Editing a minibinder against a Planctomycetota lipoprotein component

The starting design was a 66-residue minibinder with a short opening strand and three helices. It lay against a beta sheet of its target, an ABC-type transport auxiliary lipoprotein component domain-containing protein from Planctomycetota.

Target sequence: MKLRWPKLYVYSTFIVFSIMFTGCGRTSYSKRTYILDAARQPEPGQAESHATIDVRRFTIDSAFADKGFVYRRGEHEYESDFYNQFLISPAVMISETTRHWLCRSGICERVLVPGSRLESTHTLEANITALYADVRDKSSPSAVMELRAFLIANNNNDESVILGERYQASCPLQSNTPEAFVEALDKCLAEILTSLEKDLKKELSPT

Starting binder: GVRRFKNLSVEEMLEDYLFIYAIFERKYGPKGAWRRVKKSAKKLLEDDPEEYRLQMRLTRAEIRRQ

Folding the sequences together gives this model.
């Protein structure tokens, strides 16, 4: 009966392996992914200007650059979500949403994608400076988005910035869920893009 | 609703001028980028000459540090 210790060791190893495999496979691999879907109704009629706008890839402050949702829990305390994330990088996603929004707005004749070989009359550069859920007040969570945007007029070798603005939106969450955060972010983005569109329209209009 | 930042801090305004410099530096080099920073600050010069002088000094100093 001297094989009982080896059998007990084999069972112990098998039990430990099974526990580690079960624990390892459950919560760590159940990620949920989300997209922003702020959409503008198409503006009927002809373009309001002859501008061709090159919307460049937006930059984003490094604290918010990853796909994971960011929560603000204190003045200096931010936390990244391991389980809830954007499907693609937020800088790419917000850039593409902005491009589609401006395309549907009718403020200009054409909106270019990054890497287009077509000439543009204007370039839109932007930096995302805030993208988080503000949960410092647990009874009143909100989504926060902040964008600084610069419109460049492309006059041959005399390019200049003709608009520079910072836009911040804060939108309440309807519930304390990731879905409610994404919905509130969609509202933030739509509000920011509505304001940006108005400012761009003013700059692109002859008077 | 959305809030526009009308009362930028000294640091926020400096960040914006450094961002403008970075936009143009790759295409026009350091001199061309600096010219365009100054051009972008034309309204600030008209509205608040003291702040303009501060911002140009801070922006140039930060560019040299890099």
């Amino acid at each position: 009966m001297k094989l009982r210790w080896p059998k007990l060791y084999v069972y112990s190893t098998f039990i430990v392996f099974s526990i580690m495999f079960t624990g390892c496979g459950r919560t760590s691999y159940s990620k949920r992914t989300y997209i922003l879907d702020a959409a503008r109704q198409p503006e009927p009629g002809q373009a309001e200007s002859h501008a061709t706008i090159d919307v460049r890839r937006f930059t984003i402050d490094s604290a918010f650059a990853d796909k994971g949702f960011v929560y603000r829990r204190g003045e200096h305390e931010y936390e990244s979500d391991f389980y809830n994330q954007f499907l693609i990088s937020p800088a790419v996603m917000i850039s593409e949403t902005t491009r589609h929004w401006l395309c549907r707005s009718g403020i200009c004749e054409r909106v270019l994608v990054p890497g287009s070989r077509l000439e543009s009359t204007h370039t839109l550069e932007a930096n995302i400076t805030a993208l988080y859920a503000d949960v410092r007040d647990k009874s009143s969570p909100s989504a926060v988005m902040e964008l600084r945007a610069f419109l460049i007029a492309n006059n041959n070798n005399d390019e200049s910035v003709i608009l520079g603005e910072r836009y911040q939106a804060s939108c309440p969450l309807q519930s304390n869920t990731p879905e409610a955060f994404v919905e509130a972010l969609d509202k933030c983005l739509a509000e920011i893009l509505t304001s940006l569109e108005k400012d761009l329209k003013k700059e692109l209009s002859p008077t | 609703g959305v809030r526009r930042f009308k009362n930028l801090s000294v640091e926020e305004m400096l960040e914006d001028y450094l961002f403008i410099y970075a936009i143009f530096e790759r295409k026009y080099g350091p001199k061309g980028a600096w010219r365009r920073v100054k051009k972008s600050a034309k309204k600030l010069l008209e509205d608040d000459p003291e702040e303009y002088r501060l911002q140009m000094r801070l922006t140039r100093a930060e560019i040299r540090r890099q």

The binder's strand paired with the target's backbone around Q168. Its first helix crossed the sheet, offering acidic side chains to target R148 and R166 and hydrophobic ones to F150, I152 and V161. The end of that helix, along with the second, met the target's acidic loop at N157 to E159.

All structures here were computed, and every change in binding is a prediction rather than a measurement. Each round edited the reference, meaning the best design so far, and edits always name binder residues.

Round 1 tried Y28Q, at the end of the first helix, and it scored below the reference. The tyrosine had rested against target N157 and E159 and hydrogen-bonded to E159, whereas glutamine only grazed E159. Glutamine can form hydrogen bonds too, but it probably lacked the reach and broad surface that the ring brought to this loop.

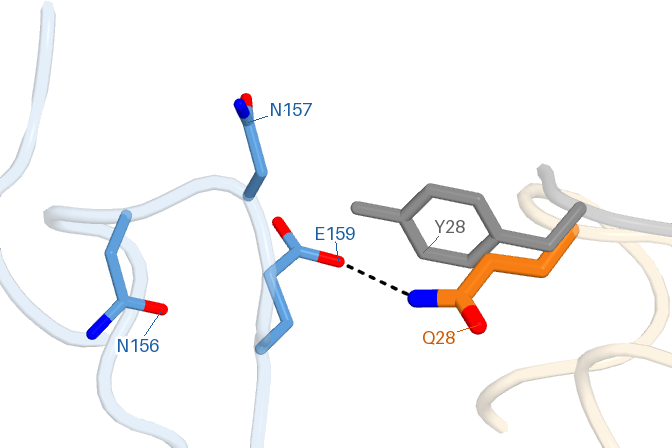
Y28Q beside target N156, N157 and E159, with the old side chain in gray, the new one in orange and target residues in blue. In every panel, a dashed line is a polar contact in that particular model; the text counts only contacts that most of the models share.

Round 2 combined E12Q+F24Y in the first helix, and the predicted effect was strongly negative. Binder E12 had lain against target R166, while F24 had nestled among I152, E159, S160 and V161. The edited binder could not be placed reliably on the target, so there were no new contacts to read. One edit removed a charge and the other added a hydroxyl, and this round alone could not separate them.

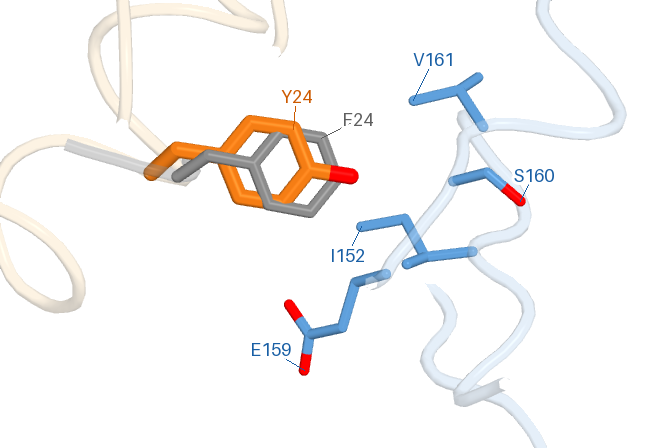
F24Y with target I152, E159, S160 and V161.

In round 3, K27H+Y28E scored far below the reference. Both positions, at the end of the first helix, had engaged target E159, the lysine through a salt bridge and the tyrosine through a hydrogen bond. No dependable bound structure emerged. Removing a positive charge and adding a negative one beside an acidic loop is a plausible cause, though neither edit was tested alone.

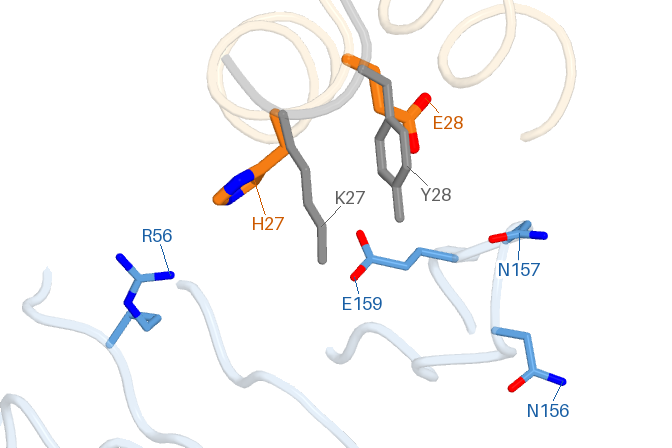
K27H+Y28E near target R56, N156, N157 and E159.

Round 4 brought E15Y to the first helix, with a negative predicted effect. The glutamate had formed a salt bridge with target R166, and its backbone had hydrogen-bonded to R148. Tyrosine kept no lasting contact with the target, and binder F19 also lost touch with R148. A neutral ring seemed a poor substitute for an acid beside these arginines.

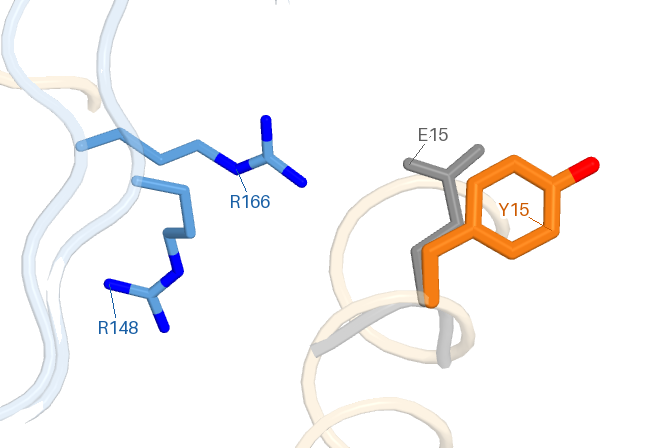
E15Y with target R148 and R166.

With E12D in round 5, the design scored about level with the reference, which stayed in place. Like glutamate, aspartate lay against target R166 and hydrogen-bonded to it through its backbone. Elsewhere, the binder lost contact with target Y167 and N157 at no clear cost. The position apparently tolerated a shorter side chain of the same charge.

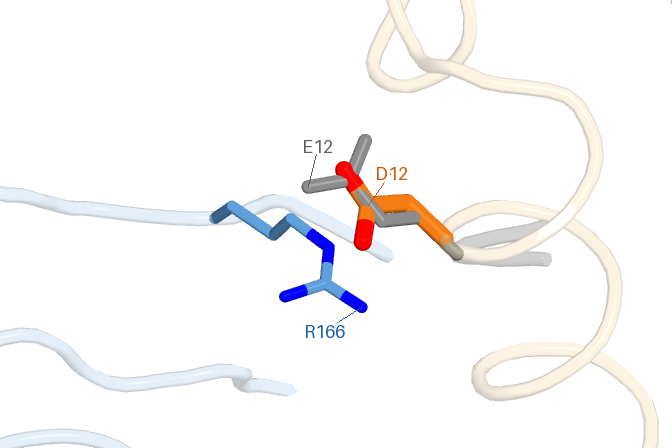
E12D next to target R166.

Round 6 paired E12M+F19T, both in the first helix, and scored far below the reference. Besides E12's contact with target R166, the edits put at stake F19's seat on N127, R148 and F150. The prediction settled on no trustworthy arrangement of the complex. Small, polar threonine would cover much less of the sheet than phenylalanine, but the loss of the acid at position 12 may also have mattered.

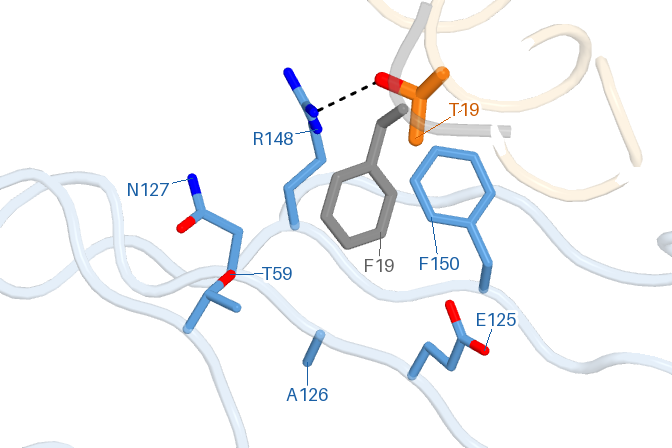
F19T among target T59, E125, A126, N127, R148 and F150.

The predicted effect of F24I, in round 7, was negative. Isoleucine is hydrophobic too, yet it held none of the phenylalanine's contacts with target I152, E159, S160 and V161. In the binder's second helix, S40 gained a hold on V161 and R36 settled against E159, without making up the difference. The site seemed to need the length and flat shape of the ring.

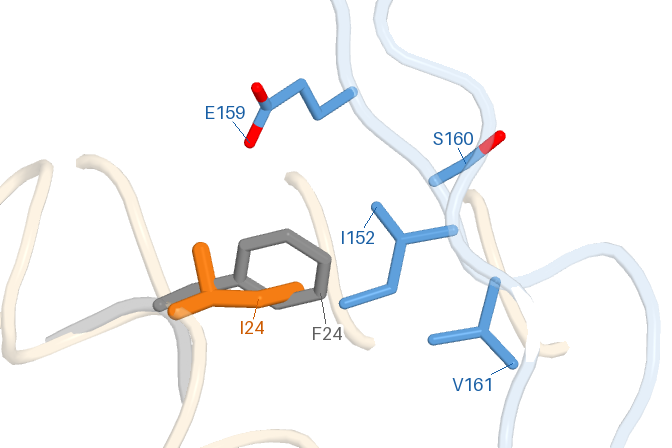
F24I facing target I152, E159, S160 and V161.

Round 8 tested F24Y by itself, and it scored far below the reference. As in round 2, the binder had no reliable placement, so this edit was enough to produce such a drop, leaving the effect of E12Q unknown. Tyrosine adds only a hydroxyl, which may have been crowded or left without a partner near target I152 and V161. Together with round 7, this suggested a snug site suited to phenylalanine.

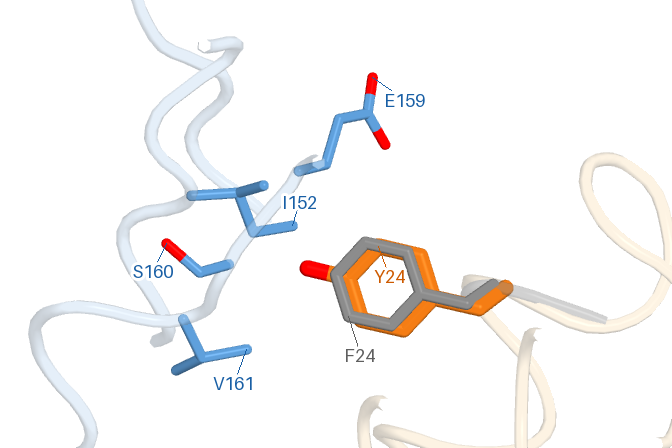
F24Y with target I152, E159, S160 and V161 around it.

Round 9 lengthened an acid in the first helix with D16E, and the predicted effect was negative. Aspartate had formed salt bridges with both target R148 and R166 while touching F150. Glutamate kept R148 and F150 but lost R166, even as binder R36 and S40 gained the contacts seen in round 7. The extra methylene probably moved the carboxylate away from the spot where it could serve both arginines.

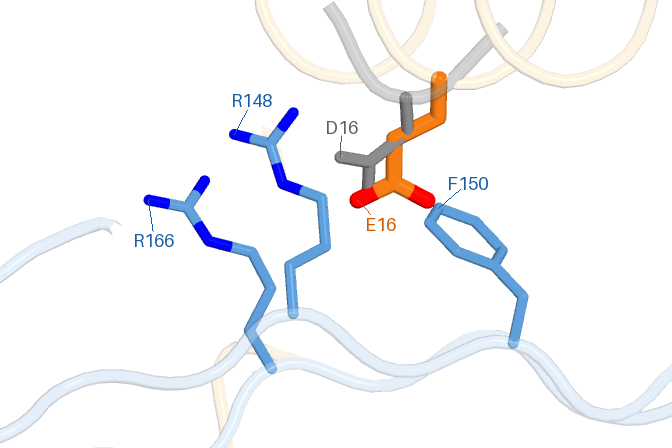
D16E with target R148, F150 and R166.

In round 10, V2L in the opening strand had an essentially neutral predicted effect and was not carried forward. Valine had touched target Y167, E191 and I192. Leucine traded Y167 for Q168 and A169 and added a hydrogen bond from its backbone to E191. Nearby, binder G1 paired with the backbone of target S170 and R4 formed a salt bridge with E165, while F19 lost R148. The strand seemed able to rearrange, and its new contacts brought no clear gain.

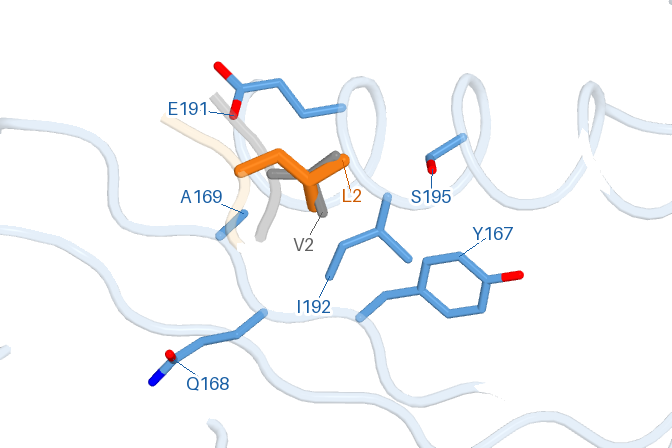
V2L near target Y167, Q168, A169, E191, I192 and S195.

D16N, the edit in round 11, scored below the reference. Asparagine is about the size of aspartate and still touched target F150, but without a charge it lost the salt bridges to R148 and R166. Binder E12 picked up a salt bridge with R166, while F19 slipped off R148. Read alongside round 9, this implied that position 16 needed both a negative charge and a short reach.

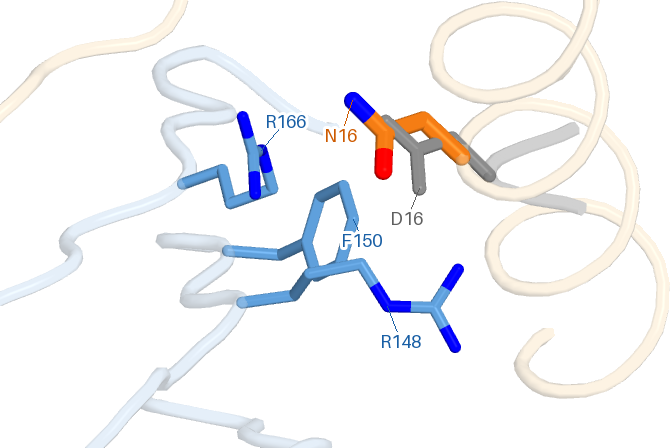
D16N with target R148, F150 and R166.

Round 12 changed the first residue with G1M, which scored above the reference and replaced it. Glycine had only brushed target Q168, A169 and E191, whereas methionine hydrogen-bonded to E191 through its backbone. The second helix adjusted too: K39 and S40 bonded to the backbones of target D158 and V161, and R36 exchanged its hydrogen bond to E159 for packing against it. Replacing a flexible glycine may have steadied the end of the strand, though the contacts showed no direct role for the new side chain.

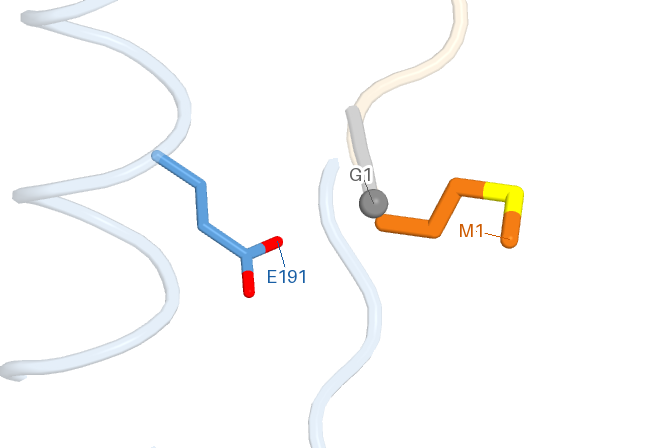
G1M beside target E191.

Round 13 added Q55L+R60E in the third helix, and the predicted effect was positive, making this the new reference. Neither position had a sustained contact with the target before or after. Elsewhere, binder L8 came to rest on target R166, K43 on I162 and L44 on V161. The edits may have altered how the helices sat together, but the explanation is uncertain and the credit belongs to the pair.

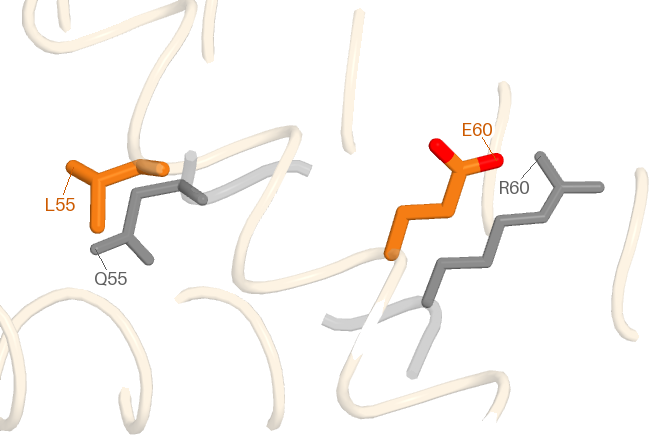
Q55L+R60E, with no target residue close enough to be drawn.

In round 14, Y17F in the first helix scored above the reference and was kept as well. Neither ring engaged the target in a lasting way. The opening strand, however, gained backbone pairing between binder M1 and target Q168 and between binder R3 and target R166. Dropping the hydroxyl may have improved the binder's internal packing, although the contacts did not show how that would reach the strand.

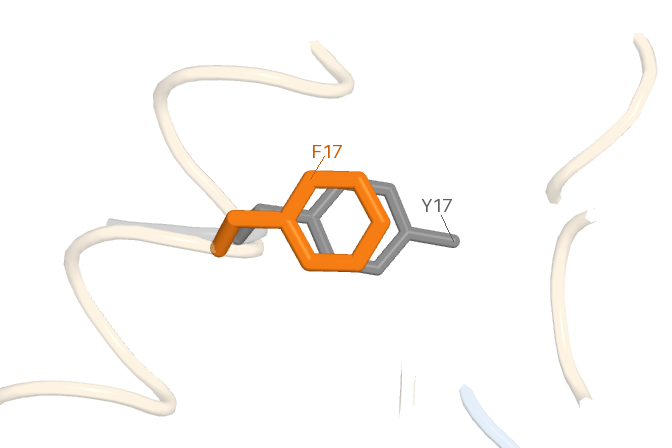
Y17F, with no target residue near enough to be shown.

Round 15 tried E15P, and the predicted effect was strongly negative. Glutamate's salt bridge to target R166 and its backbone hydrogen bond to R148 gave way to only glancing contact. Binder E12 also lost its packing and salt bridge with R166, although F5 gained contact with F150. Proline removed the acid, as tyrosine had in round 4, and it probably also distorted the helix because it lacks a backbone NH.

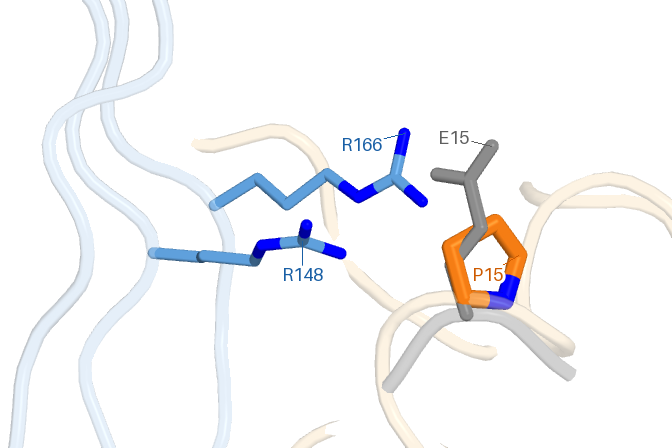
E15P with target R148 and R166.

The best design overall was the reference from round 14, carrying G1M+Y17F+Q55L+R60E. It scored far above the starting design, and its interface was predicted with confidence.

Final binder: MVRRFKNLSVEEMLEDFLFIYAIFERKYGPKGAWRRVKKSAKKLLEDDPEEYRLLMRLTEAEIRRQ

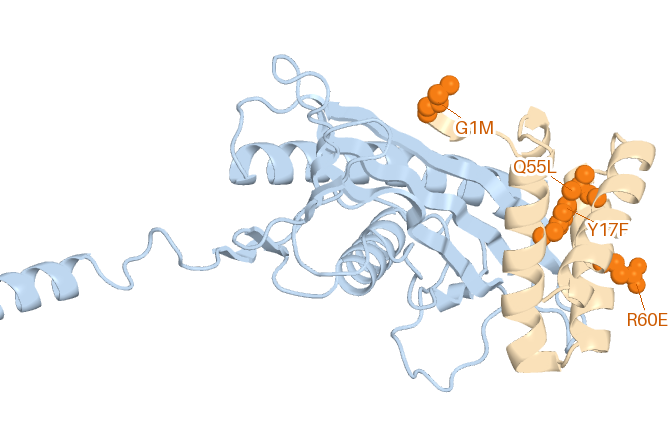
The whole final complex, with the target in pale blue, the binder in pale orange and the side chains that differ from the start as orange spheres.

Against this target, the predictions favor acids facing R148 and R166: aspartate at binder position 16, glutamate at 15, and either one at 12. They favor phenylalanine at 24, against target I152 and V161, with binder F19 and I20 covering F150, although F19 was only changed in a pair and I20 was never changed. At the acidic loop they favor tyrosine at 28 and probably a positive charge at 27. The opening strand paired with the target's backbone at R166 and Q168 in the best design, accepted valine or leucine at 2, and did better with methionine than glycine at 1.

The predictions argue against a hydroxyl or a shorter, branched side chain at 24, a longer or neutral one at 16, and tyrosine or proline at 15. They favor preserving the central contacts and looking for gains at the strand's tip and at positions off the interface, such as phenylalanine at 17 and the leucine and glutamate together at 55 and 60.